Biochemist: What are we starting from?

Structural biologist: The target is an Xre family antitoxin from Bacillota. Every structure and binding effect here, however plausible, is computed rather than measured.

Biochemist: The target sequence is MNKLLMRAEMMKYGDSQKDLATALGISLSRLNLKINGGADFRQAEILFIKDRYKLKPEEIDAIFFDEIVS

The starting design, a minibinder, is NKEEEKEEELEKIELLKKLLKFFGNRYLKALKEYKEKKKELHHHHHHHHHHDKEEIEEELEEIEEELENIAQLLADLAEEFREAVRRYLQA

Structure prediction before any mutation:
Amino acid sequence: MNKLLMRAEMMKYGDSQKDLATALGISLSRLNLKINGGADFRQAEILFIKDRYKLKPEEIDAIFFDEIVS
Amino acid sequence: NKEEEKEEELEKIELLKKLLKFFGNRYLKALKEYKEKKKELHHHHHHHHHHDKEEIEEELEEIEEELENIAQLLADLAEEFREAVRRYLQA
């Protein structure tokens, strides 16, 4: 996933990593692992983030599915 | 394939543009608040005051931290925007 874009959306909505982890129902260390690319976001987690940050489909693609860009 | 790569870059470019505009506006708003609070601090220095001065100073420090955080984010977003545009034009 794109860490910069995720950081920007979190700052836009006033979320710390702890805030988002609590909202997702996961530990802070688990969220940190997912943001740093050590684990994948589940589909339900992506949908939750989409609703929380009011993301459009193209924005979801840019944040979560931009791993092959070189 | 190249058409998919170009579309992905365009989506990224559009998101980066929105974020640059949003945080640019937020930066300007925070800067205005900083200037207003600095004027308040100067006014209180000349009149009376005491604990109000400390509260204003704490608020100024908080706004300074916000300005620094937004400035760093804007710099990172602008760099990524330039790189995404470059990749889009190469595809």

How does it sit?

Structural biologist: Two helices lie against the target. Binder L15, L19, F22, F23, L73 and L77 cover target L4, L5, A8, M11 and K12. Binder K12, K18 and D76 form salt bridges with target D66, E59 and R7, respectively.

Biochemist: Take binder substitutions F22E, F23I and Q72D. Both phenylalanines touch target K12, F23 also meets target A8 and M11, and Q72 grazes target R7. Would this mutant be preferred?

Structural biologist: No, the start is predicted to bind far better. E22 pairs with target K12, but I23 loses target A8 and D72 has no steady partner. A salt bridge probably cannot replace the aromatic packing.

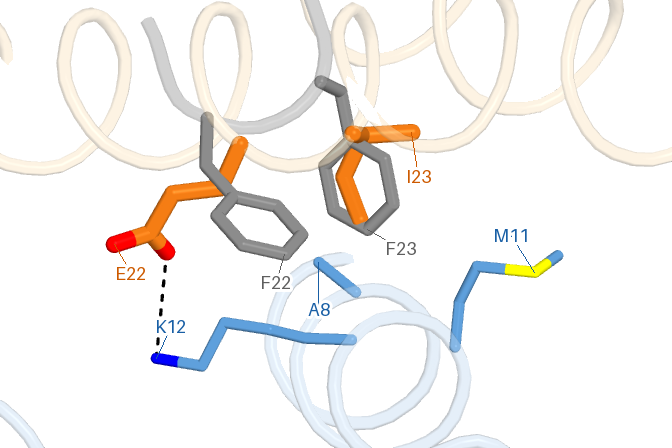
F23I and F22E beside target A8, M11 and K12, with old side chains gray, new ones orange and target residues blue. Each close-up shows one of several predicted models, with close polar atoms joined by dashes; the text goes by what most predictions agree on, which may be fewer bonds.

Biochemist: E8 brushes target V69, and L73 rests on target A8 and M11. Is binding gained or reduced with E8S and L73A?

Structural biologist: Greatly reduced in the prediction, with no reliable pose. Alanine may leave a hydrophobic gap, though E8S could contribute.

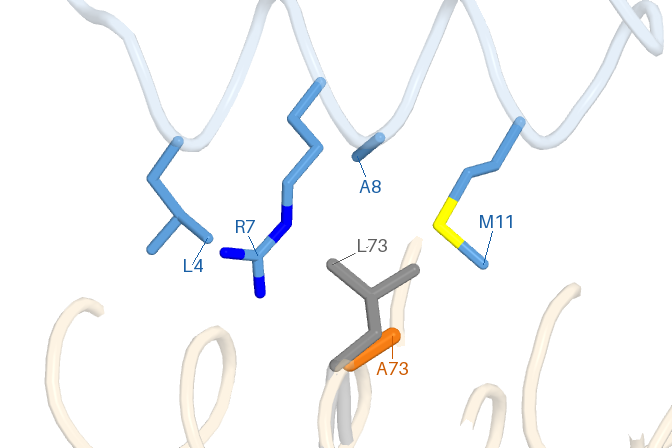
L73A overlaid on the earlier pose, with target L4, R7, A8 and M11.

Biochemist: E9 has no steady contact, while D76 touches target L4 and pairs with target R7. Are E9L and D76E harmful or helpful?

Structural biologist: Helpful, the prediction suggests, so both carry forward. E76 keeps those contacts, while L9 and binder R87 now meet target I68. The added nonpolar contact or glutamate's longer reach could explain it.

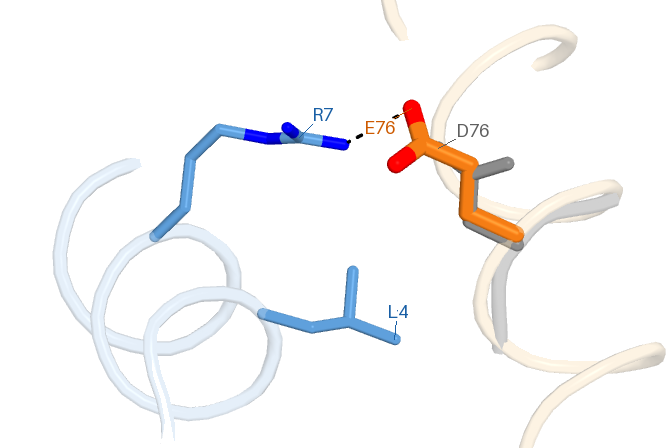
D76E with target L4 and R7.

Biochemist: L9 now touches target I68, and L77 target L4. Are L9I and L77V neutral for binding?

Structural biologist: No, they're predicted to be very detrimental. V77 still reaches target L4, but I9 loses its contact, the pose shifts and the bridge to target D66 goes. These beta-branched residues may fit less well than leucine.

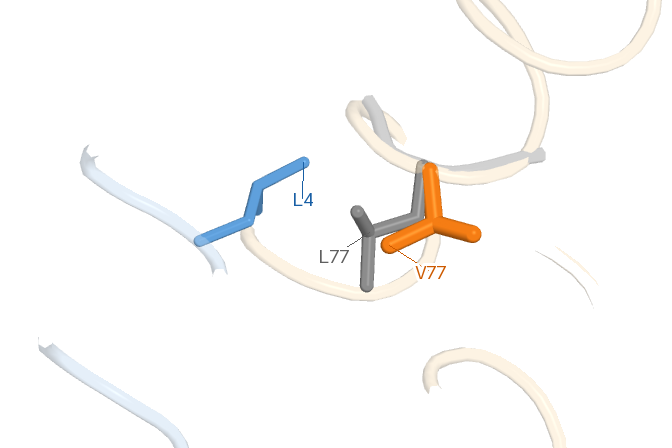
L77V with target L4, the old binder overlaid on the new pose.

Biochemist: E4 has no steady partner; E80 touches target L4 and hydrogen-bonds to target N2. Will the target be bound less tightly after E4G and E80D?

Structural biologist: Yes, much less tightly, as modelled. D80 loses the hydrogen bond, and binder K18 loses its salt bridge. Aspartate may be too short, and glycine may loosen the first helix.

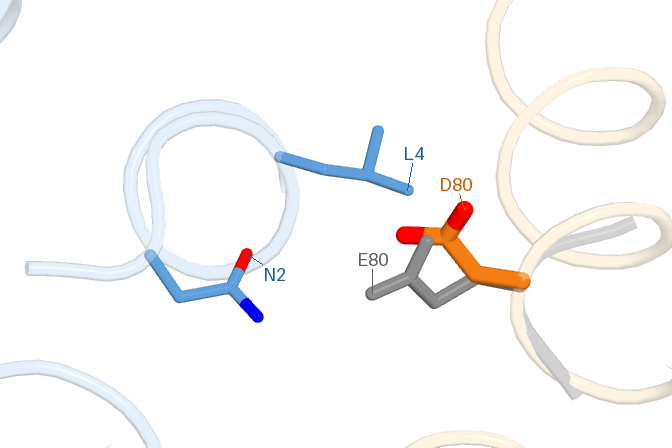
E80D with target N2 and L4.

Biochemist: L15 contacts target L5, E59 and I63; E76 meets target L4 and R7; L77 meets target L4. Would L15E, E76Q and L77M beat the best design so far?

Structural biologist: No, predicted binding is far worse, with no trustworthy pose. Likely costs are an acid in a greasy site beside target E59, and losing the charge that pairs with target R7.

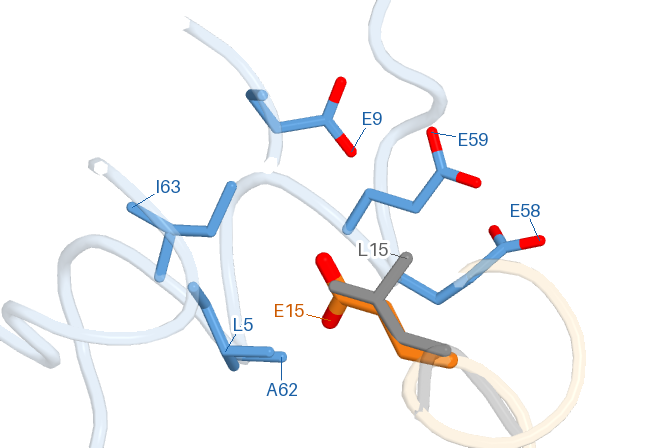
L15E overlaid on the earlier pose, with target L5, E9, E58, E59, A62 and I63.

Biochemist: L16 lies on target L5, and F23 on target A8, M11 and K12. Do L16Y and F23W gain or reduce binding?

Structural biologist: They sharply reduce predicted binding. Both keep their partners, and Y16 adds a hydrogen bond to target N2, but the binder loses contacts with target E58 and D66. The extra bulk may disturb the fit.

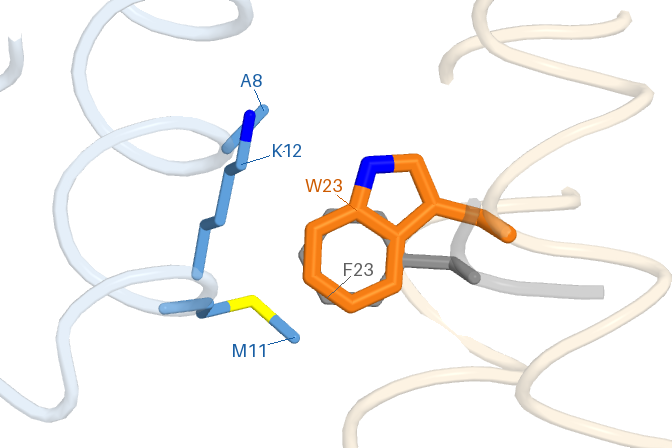
F23W with target A8, M11 and K12.

Biochemist: Neither E4 nor A30 steadily touches the target. Are E4R and A30I harmful or helpful?

Structural biologist: Apparently helpful in the model, and both are kept. Neither new residue makes a steady contact, so contacts don't explain it. Arginine might suit the nearby acidic target surface at longer range.

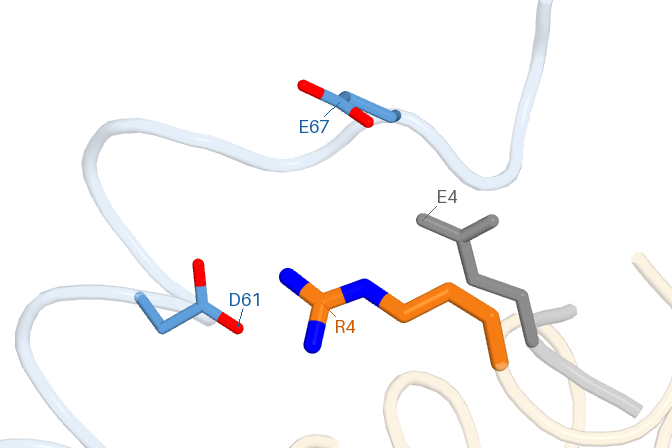
E4R with target D61 and E67.

Biochemist: K18 pairs with target E59 near target K56, and I70 just grazes target M11. Is K18Q with I70W a neutral change?

Structural biologist: No, it's predicted to be highly detrimental, and the pose becomes uncertain. Glutamine cannot form the salt bridge, and tryptophan may crowd the interface.

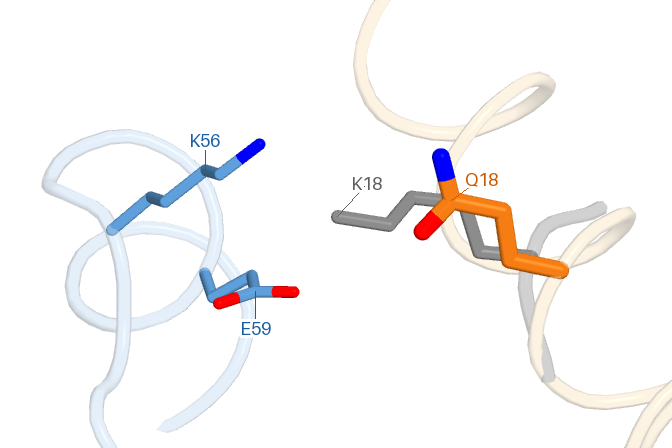
K18Q with target K56 and E59.

Biochemist: L9, F22 and L77 touch target I68, K12 and L4, respectively. Is binding looser after L9Q, F22M and L77A?

Structural biologist: Yes, it's expected to be much looser. Q9 loses contact, A77 still touches target L4, and M22 moves onto target A8 and M11 as the pose shifts. Reduced hydrophobic bulk may let the binder slide.

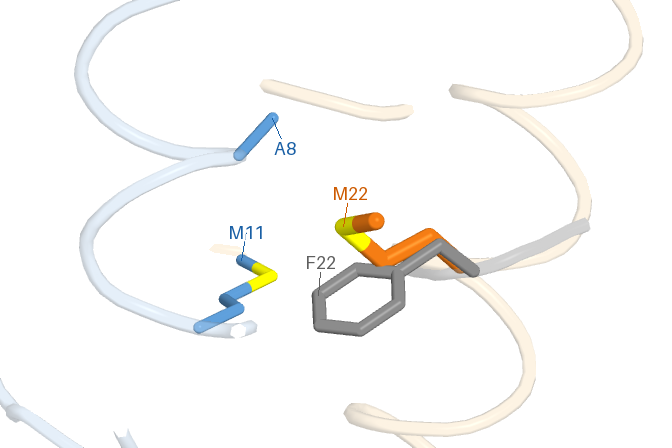
F22M with target A8 and M11, the old binder overlaid on the new pose.

Biochemist: K18 pairs with target E59, while E62 has no steady partner. Would a K18T, E62Q mutant be preferred?

Structural biologist: No, the best design so far is predicted to bind better. Neither new residue makes a steady contact. Both mutants lacking K18 fare worse, suggesting its salt bridge matters.

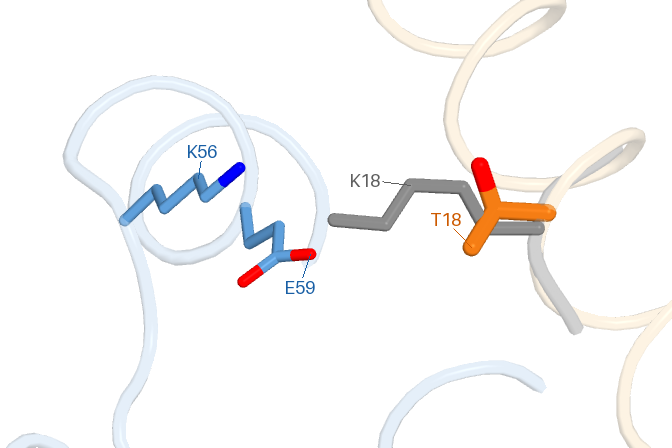
K18T with target K56 and E59.

Biochemist: L16 rests on target L5, and F22 on target K12. Is binding gained or reduced with L16I and F22K?

Structural biologist: Predicted binding is much reduced, and no dependable pose emerges. K22 could repel target K12, but mutants with glutamate or methionine there also fare badly, so losing the ring may be the common problem.

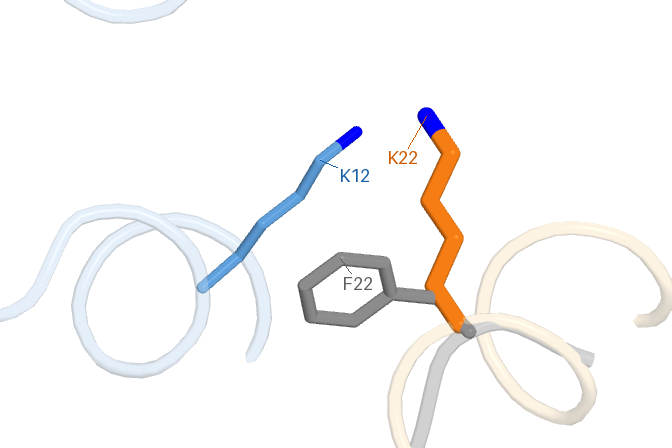
F22K overlaid on the earlier pose, with target K12.

Biochemist: L9 and R87 touch target I68, and binder K12 pairs with target D66. Are L9K, K12S and R87I harmful or helpful?

Structural biologist: Neither, apparently: predicted binding is about the same, and they aren't kept. K9 and I87 have no steady partner, and S12 only brushes target A62. The lost contacts seem dispensable, so position 9 may not explain the earlier declines.

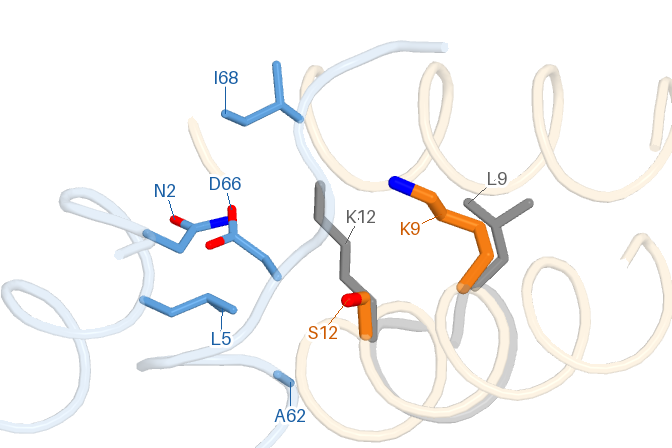
K12S and L9K with target N2, L5, A62, D66 and I68.

Biochemist: Binder E11 touches target E58 near target D61, and F23 covers target A8, M11 and K12. Are E11H and F23I neutral?

Structural biologist: No, the prediction is far worse, without a convincing pose. F23I recurs from an earlier poor mutant, making the lost ring a suspect.

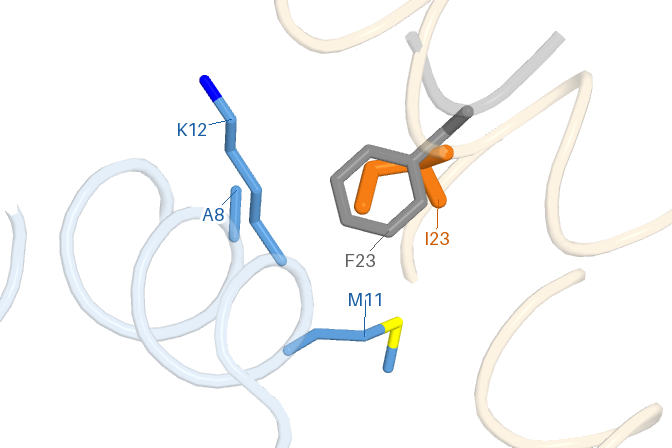
F23I with target A8, M11 and K12.

Biochemist: L9 meets target I68, L15 target L5, E59 and I63, and L77 target L4. Will L9I, L15Q and L77V loosen binding?

Structural biologist: Yes, greatly, by prediction. The pose shifts: I9 grazes target V69, V77 keeps target L4, and Q15 keeps target L5 and hydrogen-bonds to target N2, but leaves target E59 and I63. A polar residue probably anchors poorly there, though the other two substitutions already fared badly together.

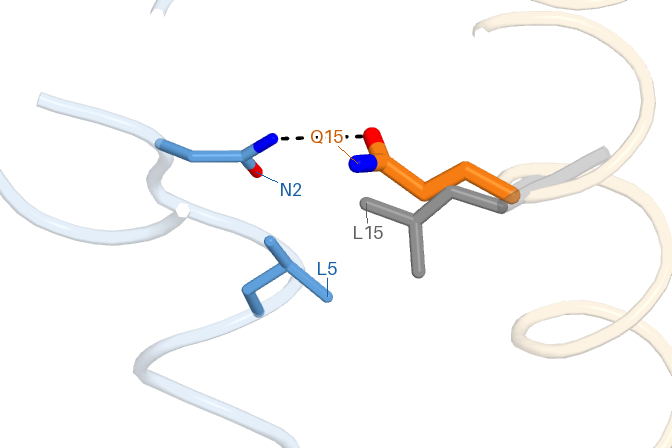
L15Q with target N2 and L5, the old binder overlaid on the new pose.

Biochemist: E8 touches target I68 near target D61, F23 covers target A8, M11 and K12, and E33 has no steady contact. Would E8K, F23I and E33Q be preferred?

Structural biologist: No, the best design so far is predicted to bind far better, and the mutant's pose is unresolved. Lysine should suit target D61, so F23I again seems the likelier cause.

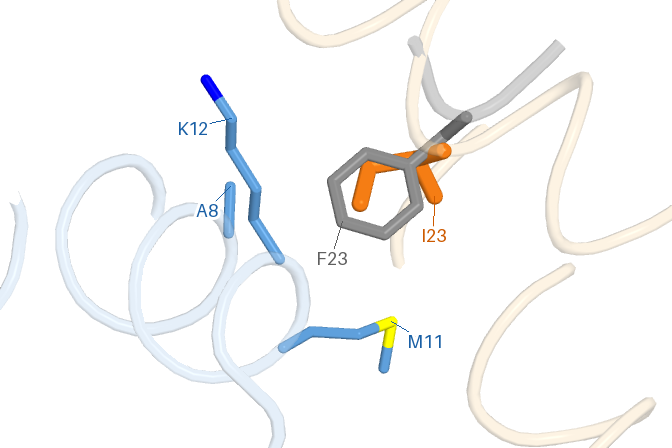
F23I with target A8, M11 and K12.

Biochemist: Binder E8 and E11 both sit near target D61, touching target I68 and E58, respectively; E62 has no steady partner. Is binding gained or reduced with E8R, E11H and E62Q?

Structural biologist: Gained, as predicted, and all three are kept. R8 forms a salt bridge with target D61, hydrogen-bonds to the backbone of target F65 and lies against target E67. H11 keeps target E58 and hydrogen-bonds to target D61, while Q62 has no steady contact. Turning repulsion into pairing probably helps, though no substitution is isolated.

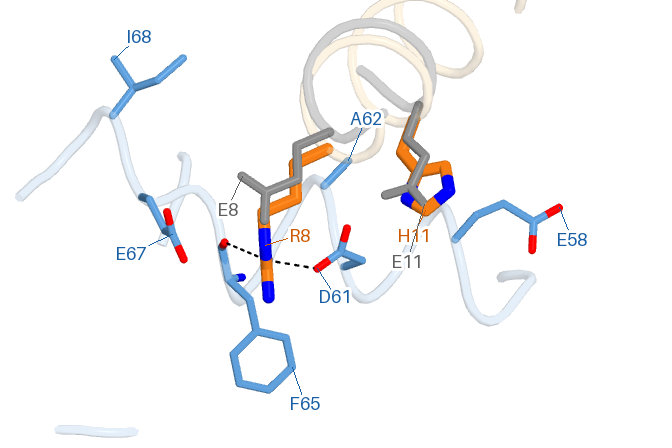
E8R and E11H with target E58, D61, A62, F65, E67 and I68.

Biochemist: Which design is best overall?

Structural biologist: That last mutant, carrying E4R, E8R, E9L, E11H, A30I, E62Q and D76E. It is predicted to bind far better than the start, with a confidently modelled interface.

Its sequence is NKEREKERLLHKIELLKKLLKFFGNRYLKILKEYKEKKKELHHHHHHHHHHDKEEIEEELEQIEEELENIAQLLAELAEEFREAVRRYLQA

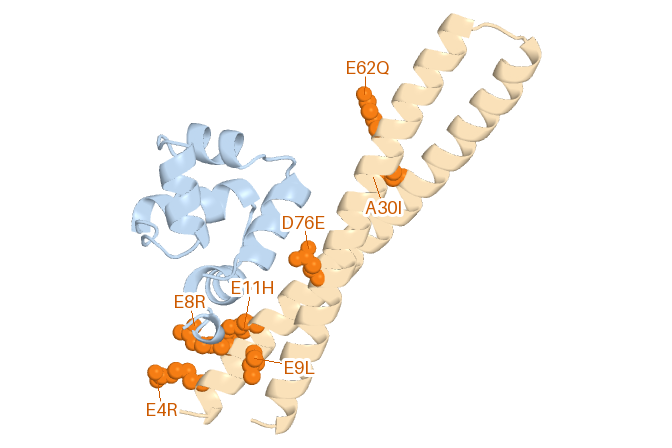
The final complex, target pale blue and binder pale orange, with side chains that differ from the start as orange spheres.

Biochemist: So what does this target want?

Structural biologist: The predictions favor a closely fitted hydrophobic core over target L4, L5, A8, M11 and K12: binder leucines at 15, 16, 19, 73 and 77, and phenylalanines at 22 and 23. Around it, they favor binder R8 and H11 at target D61, K18 at target E59, and glutamates at 76 and 80 for target R7 and N2. Binder positions 9, 12 and 87 seem more tolerant.

Because substitutions came in groups, individual roles remain inferences. Still, the predictions argue against shrinking, enlarging or polarizing the core side chains, removing binder K18, or placing acids beside target D61.